A protein surface made of β-strands and glycine-containing loops poses a mixed chemical problem. Its nonpolar side chains invite burial, while its polar groups and exposed backbone need new partners for any water they give up. The target here, a type II toxin-antitoxin system HicA family toxin from Bacillota, presents such a surface to a helical minibinder of 77 residues. All structures and outcomes below are computed predictions, and real binding may differ.

Target sequence: MSKIKKRFQRILNNPTEAKWDQLKTILEHYGCYIVKGSKGSHWVVYHPEDMENNVTVPVHNNRVKAVYIRKLIQLLENIIDD

Starting binder: HKLLPPAKEAIRNLREFAAELARENGDEDIVRLADELIERAVEEGLRKKSSDEAVLFYVLEQVADGYEAIQRYVASR

In silico complex, binder last:
């Protein structure tokens, strides 16, 4: 299991404590670009090595539902070969 | 200027969201609204921004906001 997947798996095991600020820091560390809508709660995440595969993430009260966390993990695992 | 690949992918994703919602609600105006939002975002981005990268980020921002606009339309029906 990759180190990224281990970090995200801890969040999945306790999804009520998943914080967007933590996820954003992890995503940026691994080189993702993150773009926030100006009016709403949606963010677009992509990685420059896979620019045709991005994820739109709804964020409320600094929280993200587990289904989107799993999509972000999959995005990173497609890019990072551990 | 031109649309870089992440903008094209984000546009496709918004259209897919709108298409699914249109089927669920029996309302093709949802697809039309998404197309109008996209056309405006692309036109304004290409006209107003000074680089391909600036167009990219503008369109991504507008597409992200498009989800909210479509959801508000559906809630208002």
């Amino acid at each position: 299991m990759s180190k990224i997947k281990k970090r995200f798996q801890r969040i999945l095991n306790n999804p009520t404590e998943a914080k967007w600020d933590q996820l954003k820091t992890i995503l940026e560390h691994y080189g993702c670009y993150i773009v926030k809508g100006s009016k709403g709660s949606h963010w677009v995440v992509y990685h420059p090595e896979d620019m045709e595969n991005n994820v739109t993430v709804p964020v409320h009260n600094n929280r993200v539902k587990a289904v989107y966390i799993r999509k972000l993990i999959q995005l990173l695992e497609n890019i990072i070969d551990d | 200027h031109k649309l870089l690949p992440p903008a094209k992918e984000a546009i496709r994703n918004l259209r897919e969201f709108a298409a699914e919602l249109a089927r669920e609600n029996g309302d093709e105006d949802i697809v039309r609204l998404a197309d109008e939002l996209i056309e405006r975002a692309v036109e304004e981005g290409l006209r107003k921004k000074s680089s391909d990268e600036a167009v990219l980020f503008y369109v991504l921002e507008q597409v992200a906001d498009g989800y909210e606009a479509i959801q508000r339309y559906v809630a208002s029906r």

Each candidate is made from, and compared with, the best design so far, called the incumbent.

## E68D and Q71E

With E68D and Q71E, the modelled complex seems far more tightly bound. Like the glutamate before it, binder D68 in helix 3 rests against target G40 and H42 and hydrogen-bonds to S41, H42 and the S41 backbone. Binder position 71 only grazes target H42, before and after. These contacts do not explain the gain, and neither mutation can be credited alone. Both are carried forward.

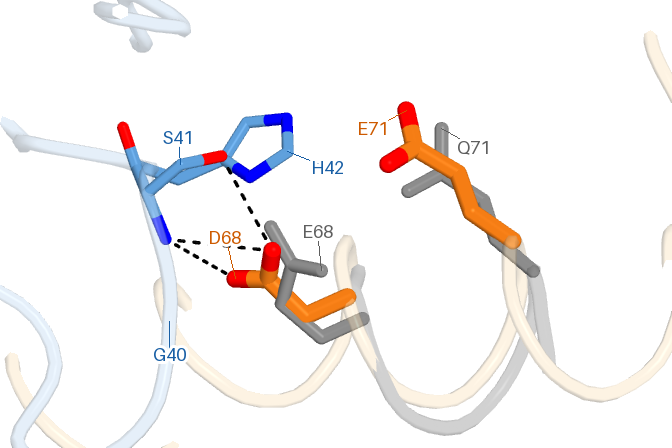
E68D and Q71E beside target G40, S41 and H42, with old side chains gray, new ones orange and target residues blue. These views use one predicted model apiece and draw its polar contacts as dashes; the discussion ignores those that don't recur across predictions.

## E61F

E61F, when placed in the incumbent, shifts predicted binding very unfavorably. The ring lies against target G37 and S38, as the glutamate does, but binder D65 loses its hydrogen bonds to the backbone of target K39 and G40, and binder D68 leaves G40. Although binder E71 gains a hydrogen bond to target H42, binder R72 nears the like charge of target K39. The bulky ring may disturb the fit along this loop.

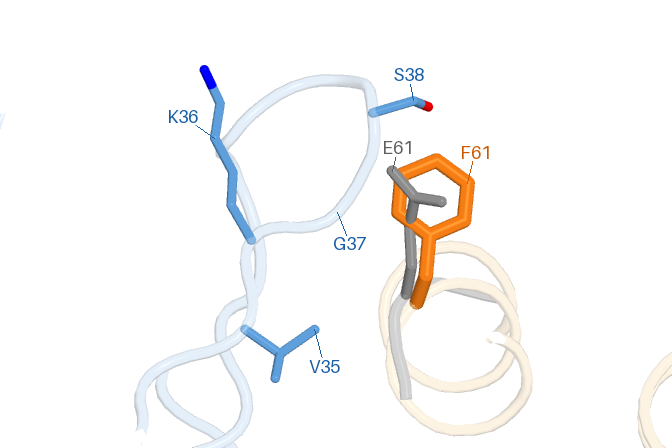
E61F beside target V35, K36, G37 and S38.

## L60E and D68L

In the variant with L60E and D68L, the binder's predicted hold is far weaker. No reliable bound arrangement emerges. One mutation puts a charge where leucine meets target V35 and Y46; the other removes the carboxylate that bonds to target S41 and H42. Either mismatch could be responsible.

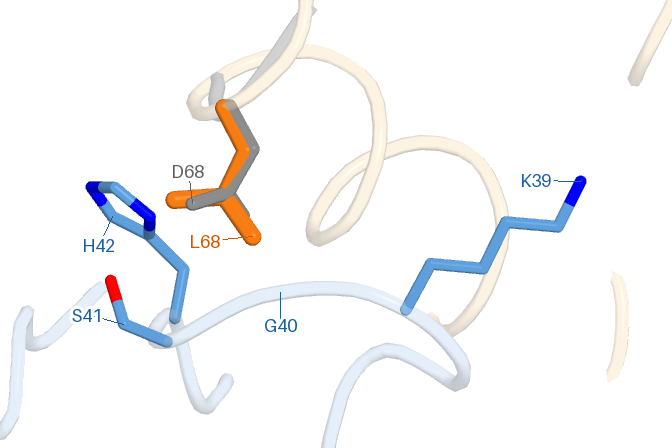
D68L, laid onto the earlier design's pose, with target K39, G40, S41 and H42.

## E9I and E61Q

As long as E9I and E61Q are included together, the binder is expected to track the incumbent closely. In helix 1, I9 keeps the glutamate's contacts with target E52 and N54. Binder Q61 stays against target G37 and S38 and adds a hydrogen bond to the K36 backbone, while binder D65 loses its bond to the target G40 backbone. These changes may offset each other, and neither mutation is kept.

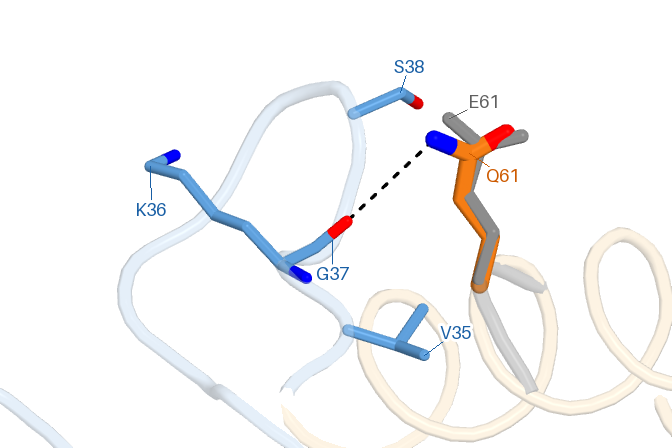
E61Q with target V35, K36, G37 and S38.

## P6L and D68N

When P6L and D68N are tried, computed binding drops sharply, and the binder cannot be placed with confidence. In the incumbent, P6 nestles against target Y46 and M51, and its backbone hydrogen-bonds to target N54. Leucine changes that shape, while asparagine removes the charge facing target S41 and H42. The two effects cannot be separated.

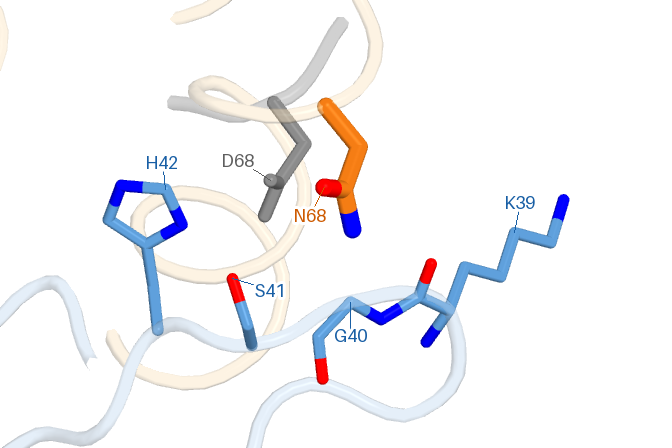
D68N beside target K39, G40, S41 and H42.

## E61I

The E61I form of the binder is predicted to grip the target about as tightly as the incumbent. Isoleucine keeps contact with target G37 but not S38, and binder D65 loses its hydrogen bond to the target G40 backbone. The negative charge at binder position 61 thus appears dispensable. The incumbent stays.

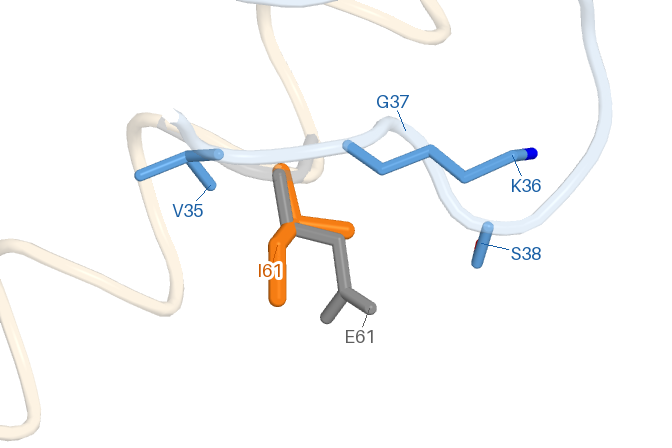
E61I near target V35, K36, G37 and S38.

## D68A

With D68A, the modelled complex seems far more loosely bound. Alanine merely brushes target H42, giving up the contact with G40 and the hydrogen bonds to S41 and H42. A new bond from binder E71 to target H42 does not compensate. As a lone mutation, this suggests that the aspartate anchors helix 3 to the target.

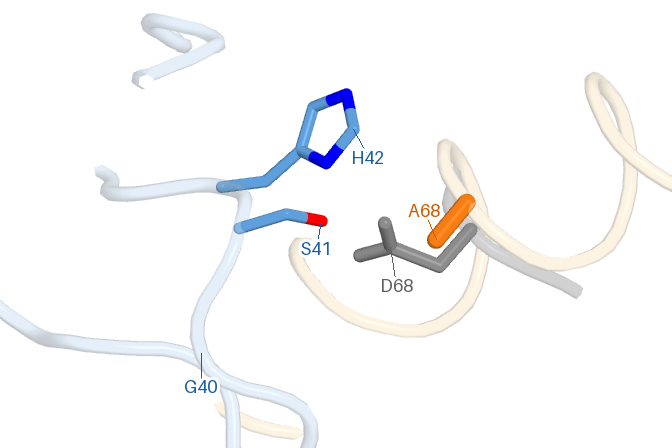
D68A facing target G40, S41 and H42.

## N13S and E71L

Placed in the incumbent, N13S and E71L shift predicted binding strongly for the worse. Binder N13 hydrogen-bonds to target N54, whereas the shorter serine finds no lasting partner. Binder position 71 still only skims target H42, and binder D68 no longer sits closely against that ring. The lost hydrogen bond is a plausible cause, though the leucine may contribute.

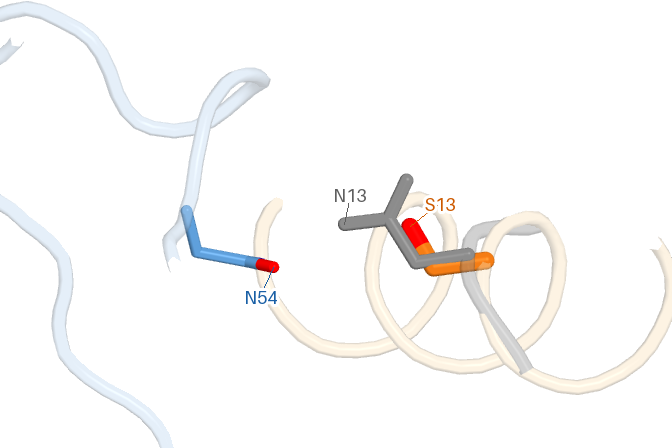
N13S opposite target N54.

## L60D

In the L60D variant, the computed hold on the target is far weaker. The prediction settles on no dependable complex. Binder L60 normally covers target V35 and Y46 on the strands, and a short carboxylate there would probably sacrifice nonpolar contact while shedding water without compensation. The same reasoning fits the earlier candidate containing L60E.

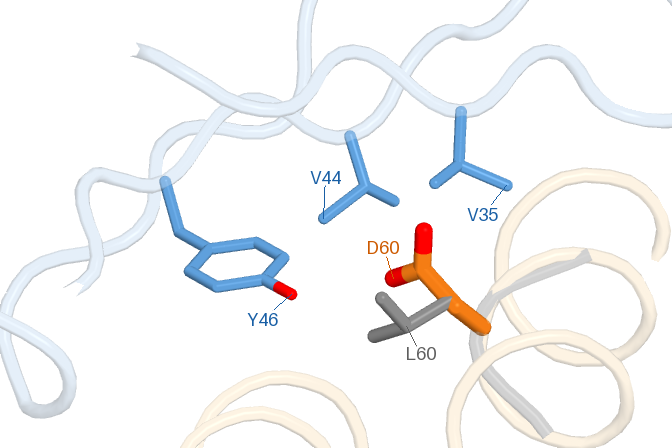
L60D, laid onto the earlier design's pose, with target V35, V44 and Y46.

## L56P and E61D

As long as it carries L56P and E61D, the binder is expected to underperform the incumbent by a wide margin. Its placement becomes uncertain. Binder L56 hardly meets target Y46, but proline lacks a backbone NH and may distort helix 3. Shortening binder E61, which lies against target G37 and S38, could also matter.

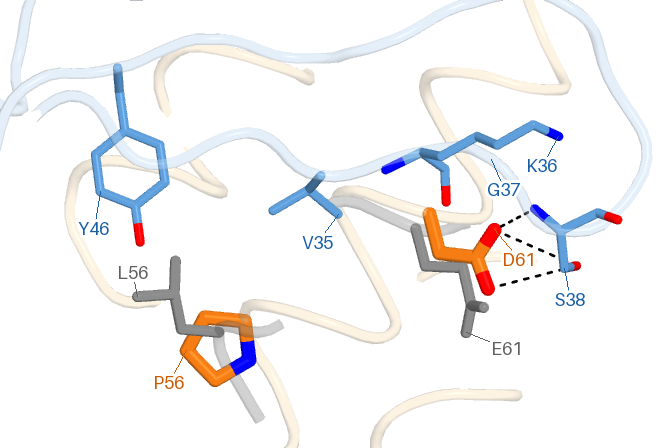
E61D and L56P with target V35, K36, G37, S38 and Y46.

## N13R and D65E

When N13R and D65E are tried, modelled binding falls steeply. Binder R13 engages more of the target than asparagine does, hydrogen-bonding to N53, N54 and the N54 backbone. Binder E65, however, keeps its bonds to target S38 but loses those to the K39 and G40 backbone, and binder E61 slips off S38. The longer acid may fit the loop poorly, although a cost from arginine cannot be excluded.

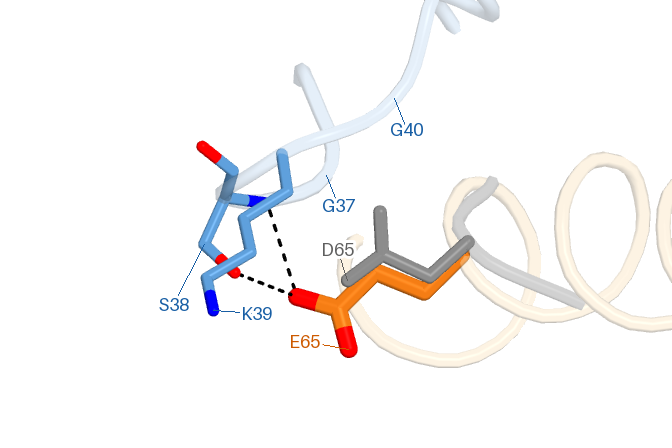
D65E beside target G37, S38, K39 and G40.

## E9D and N13D

The form with E9D and N13D is predicted to grip the target less tightly. Binder D9 retains contact with target E52 and N54 and adds a hydrogen bond to the N54 backbone. Binder D13 loses the asparagine's bond to N54 and scarcely reaches it. Unlike an amide, a carboxylate cannot donate a hydrogen bond, which may matter here, but neither mutation is tested alone.

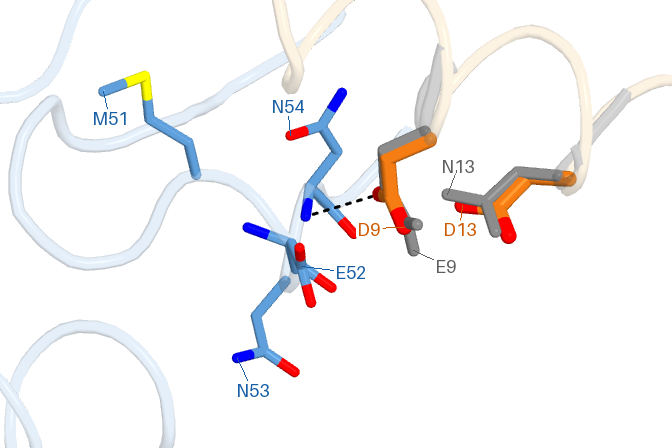
E9D and N13D near target M51, E52, N53 and N54.

## P5I

With P5I, the modelled complex seems about as tightly bound as before. Proline in helix 1 touches target M51, and isoleucine reaches both M51 and E52. The wider contact brings no clear advantage, so the incumbent keeps its proline.

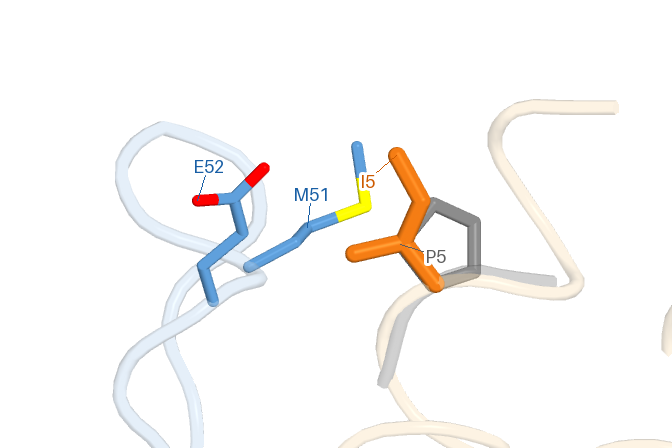
P5I beside target M51 and E52.

## P6L and Y67S

P6L and Y67S, introduced into the incumbent, cause a large unfavorable shift in predicted binding. No trustworthy complex results. The pair replaces both the proline that fits against target Y46 and M51 and the aromatic ring that covers target H42 and T56. Both candidates containing P6L fare badly, but each has a second mutation that could account for the loss.

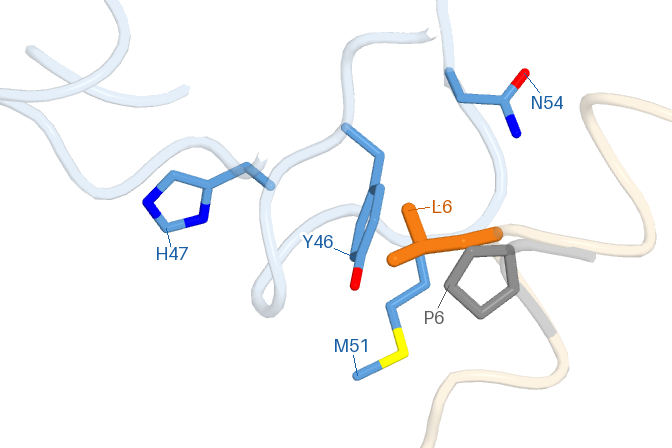
P6L, laid onto the earlier design's pose, with target Y46, H47, M51 and N54.

## E71Y

In the E71Y variant, the binder's predicted hold is essentially unchanged. Tyrosine settles against target H42, which glutamate only grazes, while binder N13 loses its hydrogen bond to target N54. A gain on one helix may be cancelled by a loss on the other. The mutation is not kept.

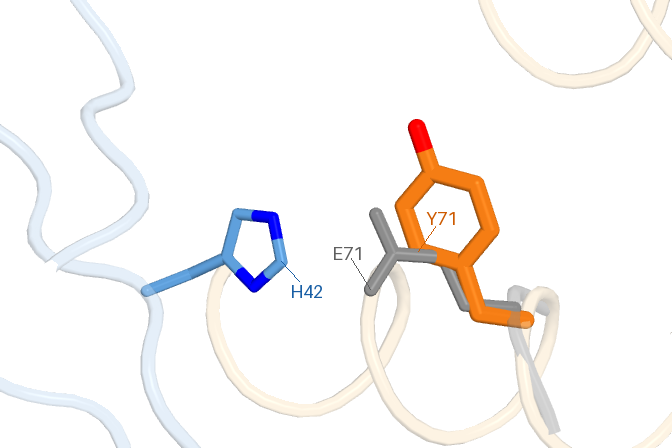
E71Y next to target H42.

## E61K

With E61K included, the binder is expected to underperform the incumbent. Lysine trades the glutamate's close fit on target G37 and S38 for glancing contact with V35, K36 and G37. Since uncharged isoleucine is tolerated, the cost may come from bringing a positive charge toward target K36 and K39.

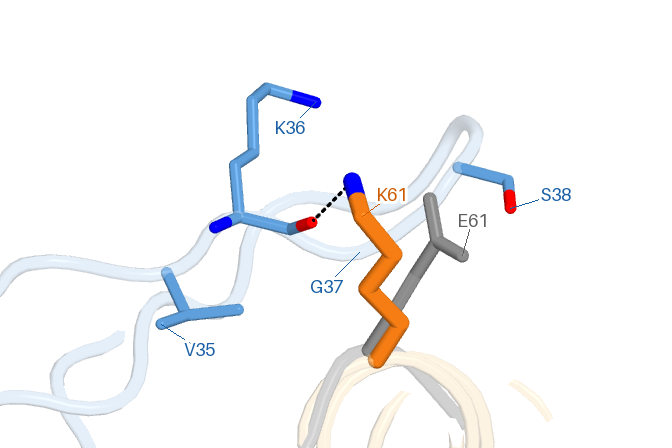
E61K with target V35, K36, G37 and S38.

## E61R

When E61R is tried, computed binding drops a long way. Arginine only skims target V35 through S38, losing the glutamate's closer contact, and binder D68 sits less snugly against target H42. Arginine combines positive charge with bulk, the features suspected in lysine and phenylalanine respectively.

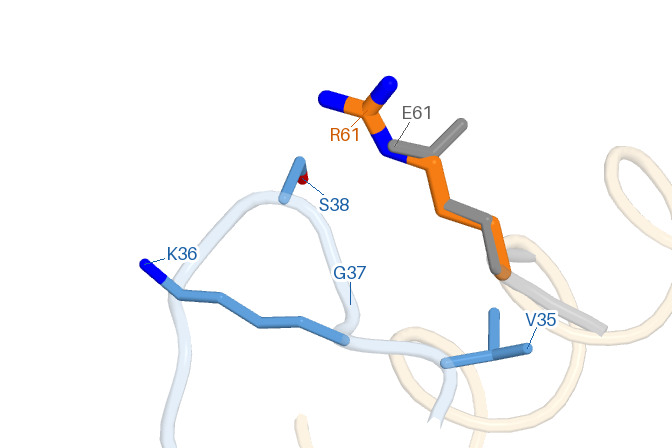
E61R near target V35, K36, G37 and S38.

## E9F

The E9F form of the binder is predicted to grip the target more tightly. Where glutamate meets target E52 and N54, phenylalanine lies against M51 and E52. Binder R12 gains a hydrogen bond to the target E52 backbone, while the backbone of binder P6 loses its bond to target N54.

Aromatic rings pair well with methionine, which may explain the gain. Relief of charge repulsion with target E52 seems a less complete explanation, because E9I also removes the charge yet brings no benefit alongside E61Q. E9F is carried forward.

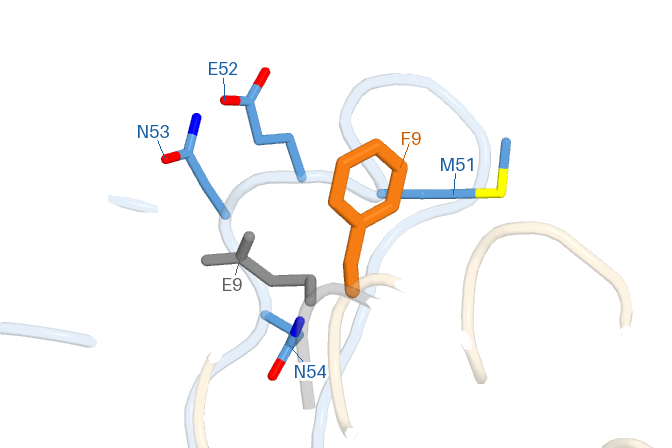
E9F beside target M51, E52, N53 and N54.

## A64S

With A64S, the modelled complex seems much more loosely bound. The alanine methyl fits against target H42, whereas serine makes only faint contact with V35, K36, G37, H42, W43 and V44. Binder D65 also loses its close contact with target K39. The hydroxyl probably enters a confined space without finding a hydrogen-bond partner. Alanine stays.

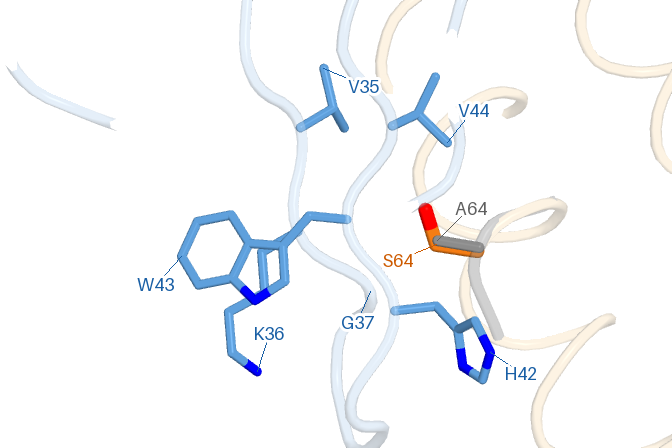
A64S among target V35, K36, G37, H42, W43 and V44.

## What the target asks of a binder

The best design overall carries E9F, E68D and Q71E. It is predicted to bind far better than the starting binder, and its interface is modelled with confidence.

Final binder: HKLLPPAKFAIRNLREFAAELARENGDEDIVRLADELIERAVEEGLRKKSSDEAVLFYVLEQVADGYDAIERYVASR

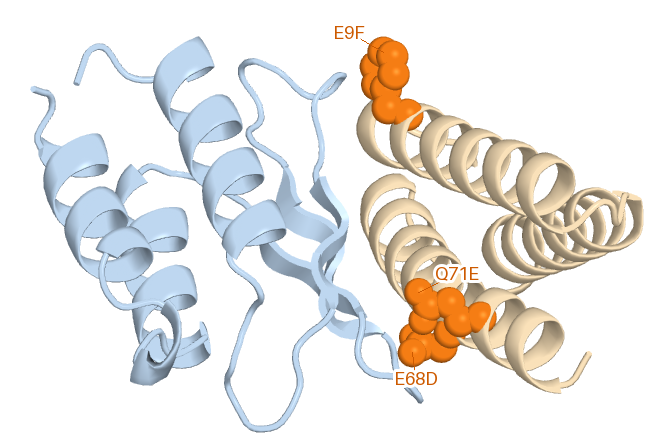
The final complex, with the target pale blue, the binder pale orange and the side chains that differ from the start as orange spheres.

The predictions favor short acidic side chains on helix 3 facing the target's loop and the adjoining H42. Binder D65 hydrogen-bonds to the backbone of target S38, K39 and G40, and binder D68 to target S41 and H42. Alanine at 68 is costly on its own; the preference for aspartate over glutamate at either position rests on paired mutations.

Over the strands, the favored surface is largely nonpolar. Binder L60 covers target V35 and Y46, and the small A64 meets target H42; a polar replacement at either sharply weakens predicted binding. Binder Y67 lies on target H42 and T56, and binder F57, never varied, on target Y33 and V35.

On helix 1, the predictions favor an aromatic residue at position 9 against target M51. Binder R12 forms a salt bridge with target E52, and binder P6 and N13 appear worth keeping, though neither is mutated alone.

Binder positions 5, 61 and 71 tolerate some substitutions without predicted gain. The changes to avoid, on this computed evidence, are an acid at 60, a hydroxyl at 64, loss of the carboxylate at 68, positive charge or an aromatic ring at 61, and probably proline within helix 3.